# Nanobody designs against a Bacteroides DUF4248 domain-containing protein

Target sequence: MDEEFKIRVYAKVELAQLYSPYLTPEGALRKLQKWIRRNPSLSRELYRGPEGKNEQAFSKRQVELLTRYLDTP

Starting nanobody (numbered sequentially along the chain): QVQLQESGGGLVQPGGSLRLSCAASGSTFPIGRMGWYRQVPGKERELVATISIGGNTRFADSARGRFTISRGNAKNTVYLQMNNLKPEDTAVYYCWSREMGGEAVYTWGQGTQVTVSS

The predicted pose of the binder on its target:
């Protein structure tokens, strides 16, 4: 069966490694954060809610938003 | 502006193999998903395969098991290996890609002809 990406809560490093599977968790997260920073609209929308910038996980809303801008991993 | 260049098409006998290549250039953002569609005259363009930046693949049922898709991350290149080709695979094959820098920016290549005939 084809593997499908699910819109759900992810640890930030978990999602980052889905986008960059050959990097360390920390390296993958830095790369994902770089992509977010290069996209001001995404950055603004991602952090406008109660989820805050300092959380260790992306909420379901944040994951949906990330995949809209960056496509699914 | 992203530009896509396909190569590798041609004439092959049934049961043969071809490898299509597509290189993307001109992108200011990473290329996210890349893939291949094909079109038979008189029919709509249909999915063959896609691959995400994370390496996850999707195939049309007609291609599953016979075709593989891969990408070269450093060069923004996608490859379609087509094995055990059948006359039904005859079509123009189009590369396509999506950039990661904003919502839904898609680009299509010009297409490359694949002909499977005795």
């Amino acid at each position: 069966m084809d593997e499908e990406f699910k819109i759900r809560v992810y640890a930030k490093v978990e999602l980052a490694q889905l986008y960059s599977p050959y990097l360390t968790p920390e390296g993958a997260l830095r790369k994902l954060q770089k992509w977010i920073r290069r996209n001001p609209s995404l950055s603004r929308e991602l952090y406008r809610g109660p989820e805050g910038k300092n959380e260790q996980a992306f909420s379901k809303r944040q994951v949906e938003l990330l995949t809209r801008y960056l496509d699914t991993p | 502006q992203v530009q896509l260049q396909e190569s590798g098409g041609g004439l092959v006998q049934p049961g043969g193999s071809l490898r299509l290549s597509c290189a993307a250039s001109g992108s200011t953002f990473p290329i996210g998903r890349m893939g291949w569609y094909r079109q038979v005259p008189g029919k709509e363009r249909e999915l063959v395969a896609t691959i995400s930046i994370g390496g996850n693949t999707r195939f049309a049922d007609s291609a599953r098991g016979r075709f593989t898709i891969s990408r070269g991350n450093a060069k923004n290149t996608v490859y379609l290996q087509m094995n055990n080709l059948k006359p039904e695979d005859t079509a123009v094959y189009y590369c396509w890609s999506r950039e990661m820098g904003g919502e839904a920016v898609y680009t299509w290549g010009q297409g490359t002809q694949v002909t499977v005939s005795s």

All structures and binding effects described here came from computational prediction, not laboratory testing.

## Design 1: R33L+R98K

R33 (CDR1) and R98 (CDR3) both formed salt bridges with target D71; R33 also hydrogen-bonded to target T72, and R98 to the target R68 backbone. The changes produced weaker predicted binding, and the starting sequence remained the template. No reliable complex emerged. Leucine cannot form these side-chain bonds, and lysine offers fewer donors than arginine, so either change may have contributed.

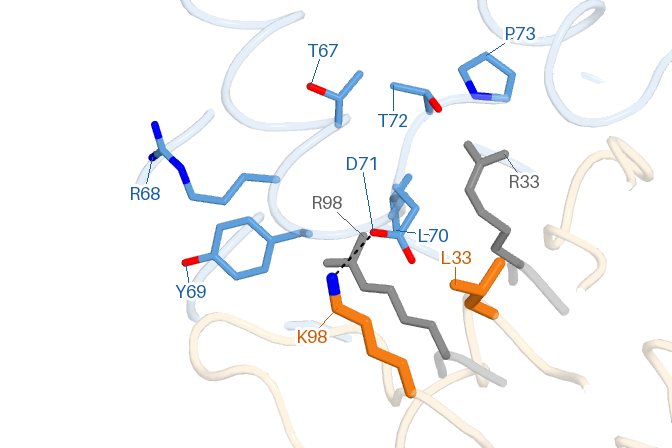
R33L+R98K near target R68, D71 and T72, with old side chains gray, new ones orange and target residues blue. In every panel, a dashed line is a polar contact in that particular model; the text counts only contacts that most of the models share.

## Design 2: S52G+N56L

In CDR2, S52 and N56 each hydrogen-bonded to the backbone of target P73. Under this variant, the modelled interaction was favoured, and it became the template. G52 made little contact, but L56 packed against target E3, F5 and P73, and binder residues 53–56 formed backbone hydrogen bonds with P73. Removing the serine side chain may have let the loop approach while leucine covered a nonpolar patch.

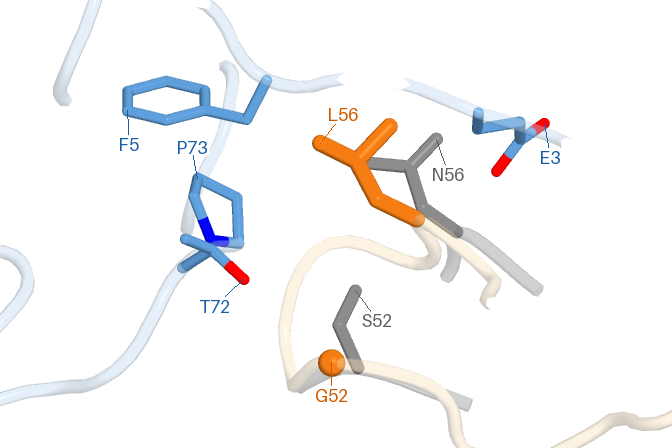
S52G+N56L beside target E3, F5, T72 and P73.

## Design 3: R58K+F59L

In CDR2, R58 grazed target D2 and T72, while F59 rested against D2. Relative to the template, this was predicted to be a roughly equivalent binder, and it was not kept. K58 had no persistent contact and L59 only brushed D2, suggesting that the original contacts contributed little.

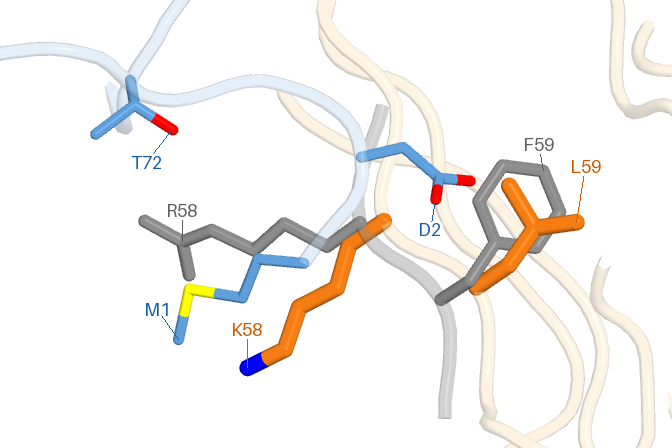
R58K+F59L near target M1, D2 and T72.

## Design 4: I53V+G101S

I53 (CDR2) packed against target Y19 and W35 and bonded to P73 through its backbone; G101 (CDR3) lay loosely beside target N39 and Y69. This pair outperformed the template in predicted binding and replaced it. V53 preserved the isoleucine's contacts, and S101 gained a backbone hydrogen bond with target Y69. Serine, being less flexible than glycine, may have steadied CDR3, though neither change was tested alone.

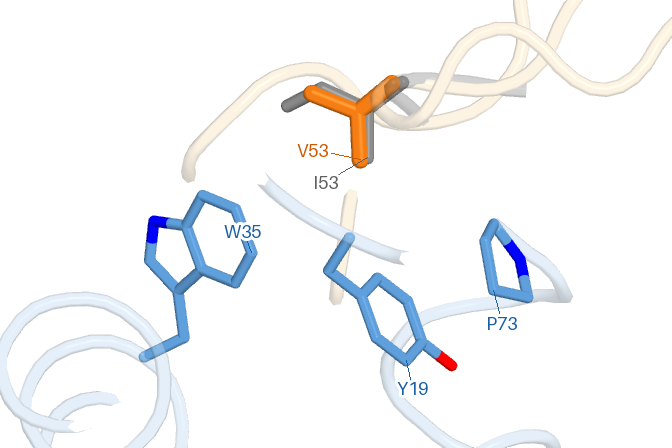
I53V beside target Y19, W35 and P73.

## Design 5: G54N+S101D

G54 (CDR2) and S101 made backbone hydrogen bonds with target P73 and Y69, respectively. The changes yielded much weaker predicted binding and were discarded. The model could not place the binder with confidence. Both positions may have lain too close to the target for larger side chains.

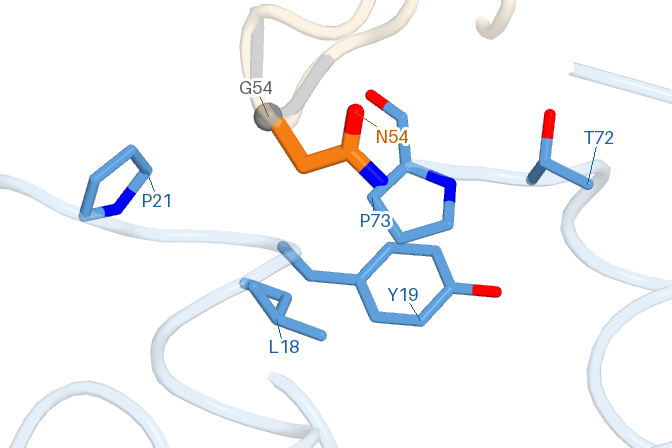
G54N, overlaid on the template's pose, near target L18, Y19, P21 and P73.

## Design 6: P30N+L56V

P30 (CDR1) lay against target W35, and L56 against target F5 and P73. The predicted interaction was strongly disfavoured, so the template stood. N30 only skimmed target W35 and R38, binder T28 lost its backbone bond to R38, and V56 reached target E3 and P73 but not F5. Proline's rigid ring and leucine's length may both have mattered.

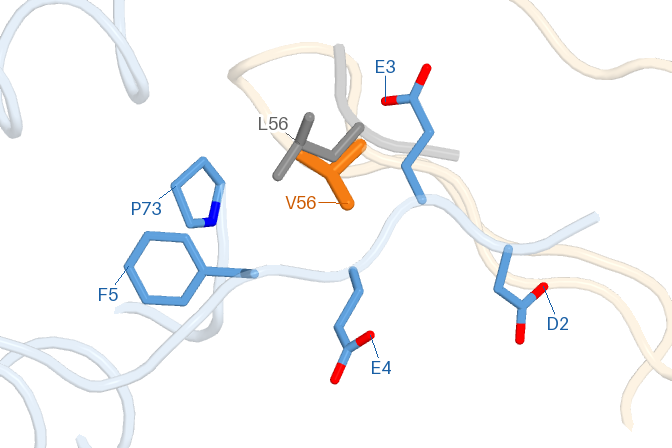
L56V near target E3, F5 and P73.

## Design 7: F29L+V53W

F29 (CDR1) packed against target R38 and N39, and V53 against target Y19 and W35. The variant was modelled as a far poorer binder and was dropped. L29 scarcely reached R38. W53 retained W35 and the backbone bond to target P73, but both it and binder M100 lost Y19. Tryptophan was perhaps too bulky for a site that accommodated valine and isoleucine.

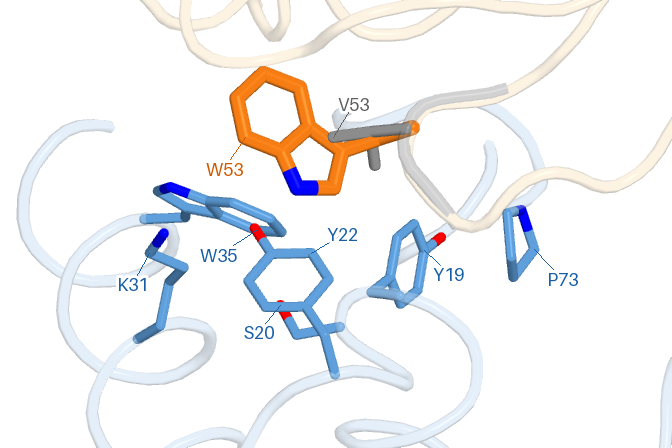
V53W among target Y19, W35 and P73.

## Design 8: G52S+S101N

G52 lightly touched target T72 and P73, while S101 held its backbone bond to target Y69. The pair fell far below the template in predicted binding and was rejected. S52 regained its hydrogen bond to P73, but binder V53 and G54 lost theirs, and V53 left target W35. N101 made only faint contact, with the Y69 bond passing to binder G102. Together with design 2, this suggested that a side chain at 52 obstructed the backbone's approach to P73.

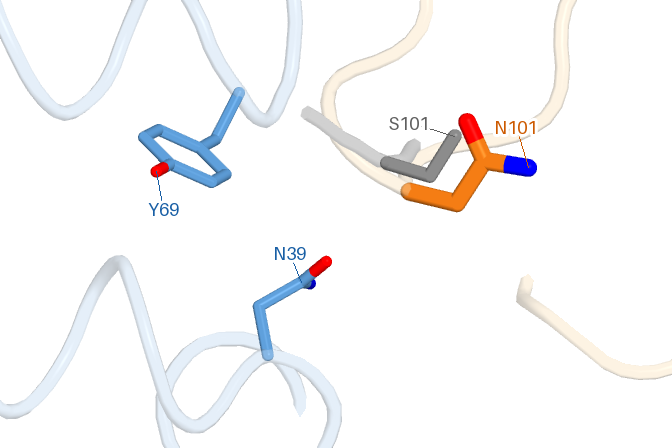
S101N beside target N39 and Y69.

## Design 9: G52D+S101E

These changes introduced acids at G52, near target T72 and P73, and at S101, backbone-bonded to target Y69. They produced much weaker computed binding, leaving the template unchanged. No dependable pose was found. Crowding at either site, or repulsion from target D71, could have been responsible.

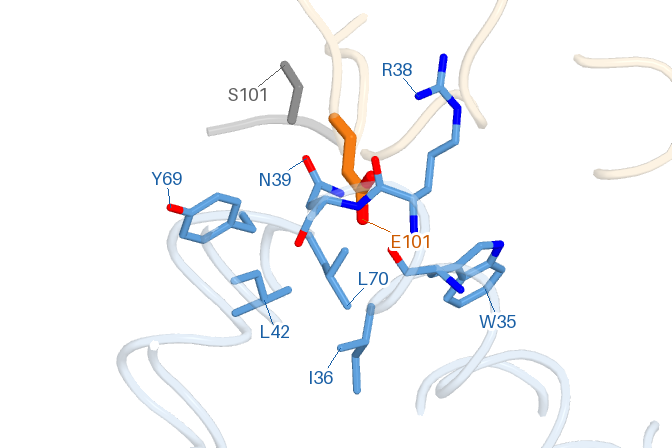
S101E, overlaid on the template's pose, near target W35, N39, Y69 and L70.

## Design 10: F29S+L56I

F29 contacted target R38 and N39, and L56 contacted target F5 and P73. The modelled interaction was heavily disfavoured, and the changes were not retained. I56 kept both partners, whereas S29 hardly met R38. Binder P30 and V53 lost target W35, and M100 lost a backbone bond to N39. The contacts pointed more to the missing aromatic ring, without isolating it.

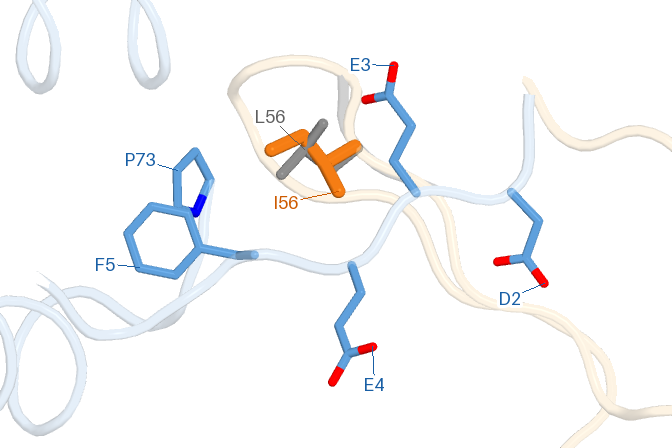
L56I near target E3, F5 and P73.

## Design 11: F29V+T57L

F29 rested on target R38 and N39, while T57 (CDR2) grazed target D2. The result was a far poorer predicted binder than the template, which was kept. L57 gained a backbone bond with target E3, but V29 had no lasting contact and binder M100 lost target Y19. Valine was probably too short to replace the ring.

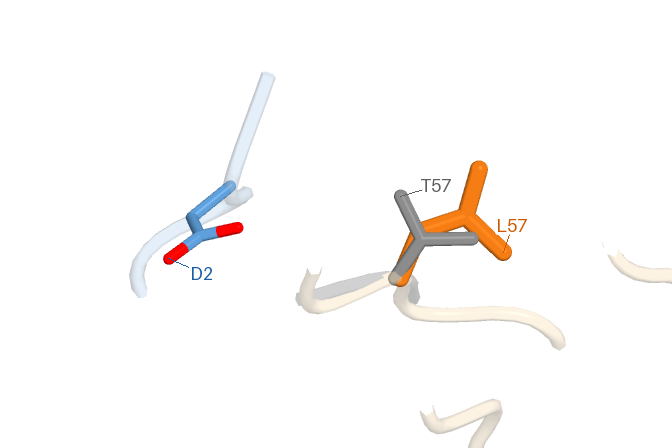
T57L near target D2.

## Design 12: F29I+R58M

F29 packed against target R38 and N39, and R58 against target D2. This set greatly underperformed the template in prediction and was set aside. I29 made no stable contact and M58 only brushed D2. Binder T28, P30 and M100 lost target R38, W35 and Y19, respectively, suggesting that F29 helped seat its neighbours, although the charge lost at 58 may also have counted.

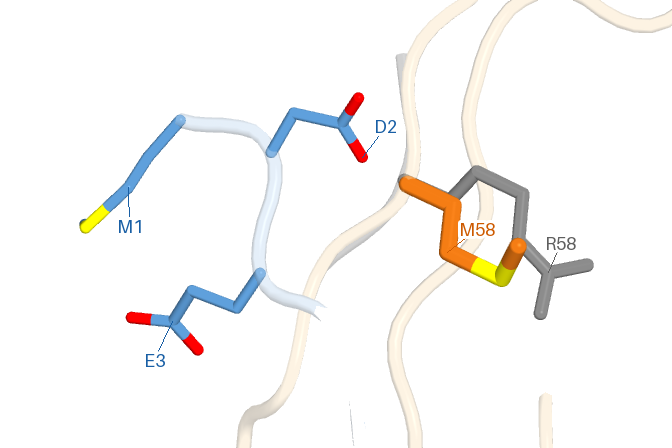
R58M near target M1, D2 and E3.

## Design 13: F29L+G54D

F29 lay on target R38 and N39, and the G54 backbone bonded to target P73. The changes gave much weaker predicted binding and were not carried forward. No trustworthy complex was obtained. F29L had still allowed a pose in design 7, so aspartate crowding position 54 was a plausible additional cause.

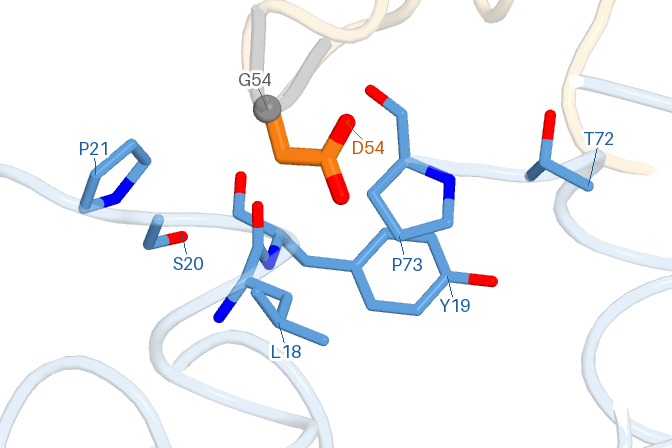
G54D, overlaid on the template's pose, near target L18, Y19, P21 and P73.

## Design 14: E103S+V105E

In the template, neither E103 nor V105 (both CDR3) contacted the target consistently. Under this variant, the predicted interaction was favoured, and it became the template. Neither new residue made steady contact either. Binder R33 exchanged its salt bridge with target D71 for a backbone hydrogen bond, R98 lost its packing on D71, and M100 lost target Y19. These contacts did not explain the gain.

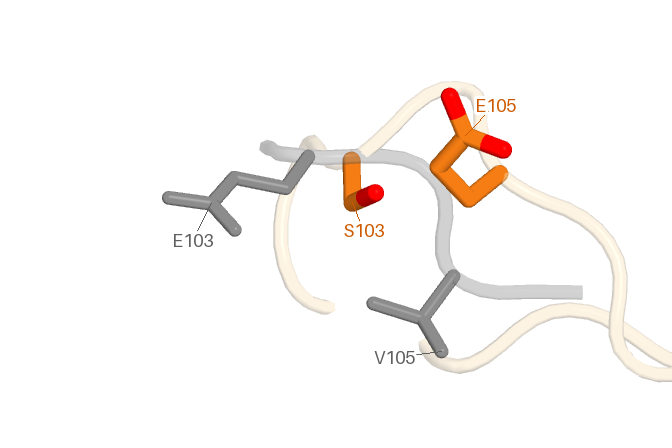
E103S+V105E, with no target residue close enough to be drawn.

## Design 15: F29Y+G52E

F29 now packed against target R38, and G52 lightly touched target T72 and P73. The variant was predicted to be a far poorer binder and was discarded. Y29 moved to target N39. E52 hydrogen-bonded to T72 but sat near the like-charged target D71, while binder R33 lost its bond to the T72 backbone and L56 lost target F5 and its P73 bond. Crowding and repulsion probably outweighed the new contacts.

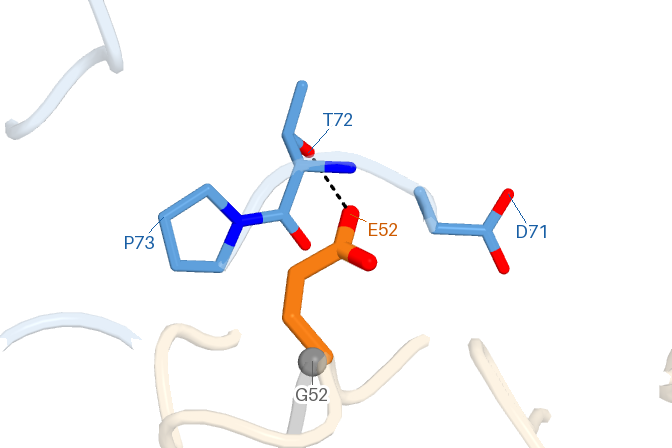
G52E beside target D71, T72 and P73.

## Design 16: T28D+G54F

The backbone of T28 (CDR1) bonded to target R38, and G54 lay in slight contact with target L18, Y19, P21 and P73. The pair stood far below the template in predicted binding and was not adopted. The binder could not be positioned reliably. As with asparagine and aspartate, position 54 may have lacked room, though T28D was not assessed separately.

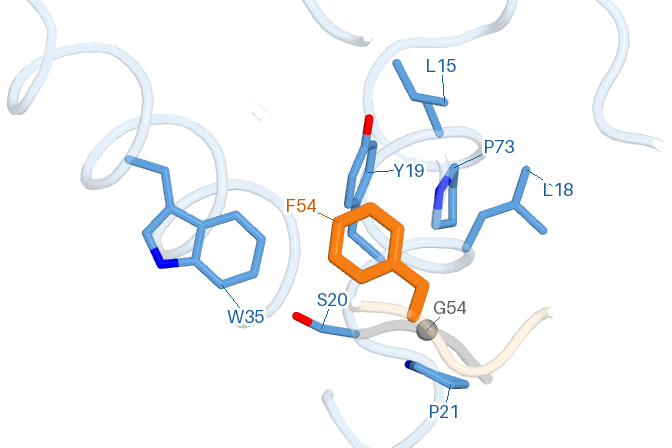
G54F, overlaid on the template's pose, near target L18, Y19, P21 and P73.

## Resulting design: S52G+I53V+N56L+G101S+E103S+V105E

Design 14 was the best overall, combining its changes with those of designs 2 and 4. It had a confidently modelled interface and was predicted to bind far better than the starting nanobody.

Final sequence: QVQLQESGGGLVQPGGSLRLSCAASGSTFPIGRMGWYRQVPGKERELVATIGVGGLTRFADSARGRFTISRGNAKNTVYLQMNNLKPEDTAVYYCWSREMSGSAEYTWGQGTQVTVSS

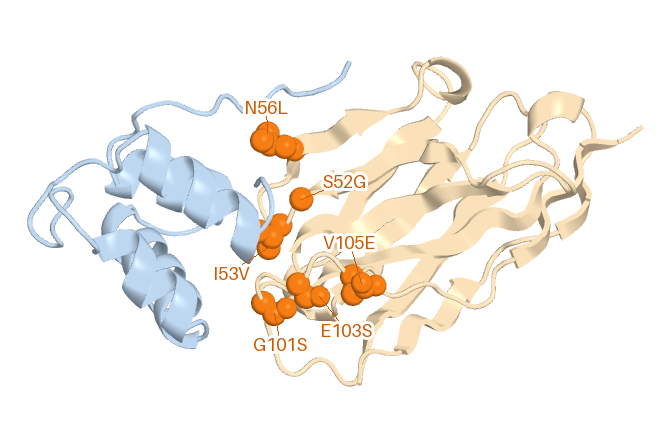
The final complex, with the target pale blue, the binder pale orange and side chains differing from the start as orange spheres.

## What the predictions favoured

The predictions favoured nonpolar side chains of closely matched size: binder F29 on target R38, P30 and M100 on target W35, a compact V53 against target Y19 and W35, and L56 across target F5 and P73. Arginines at binder 33 and 98 suited target D71 and the surrounding backbone, while framework R64 paired with target D2. Glycines at binder 52 and 54 and serine at 101 appeared to permit close backbone contact with target P73 and Y69.

Changes to avoid included larger side chains, whether acidic or neutral, at 52, 54 and 101, tryptophan at 53, and replacement of F29, even by tyrosine. Conservative changes at 58 and 59 were tolerated. Because every design paired two changes, these single-position preferences remained inferences.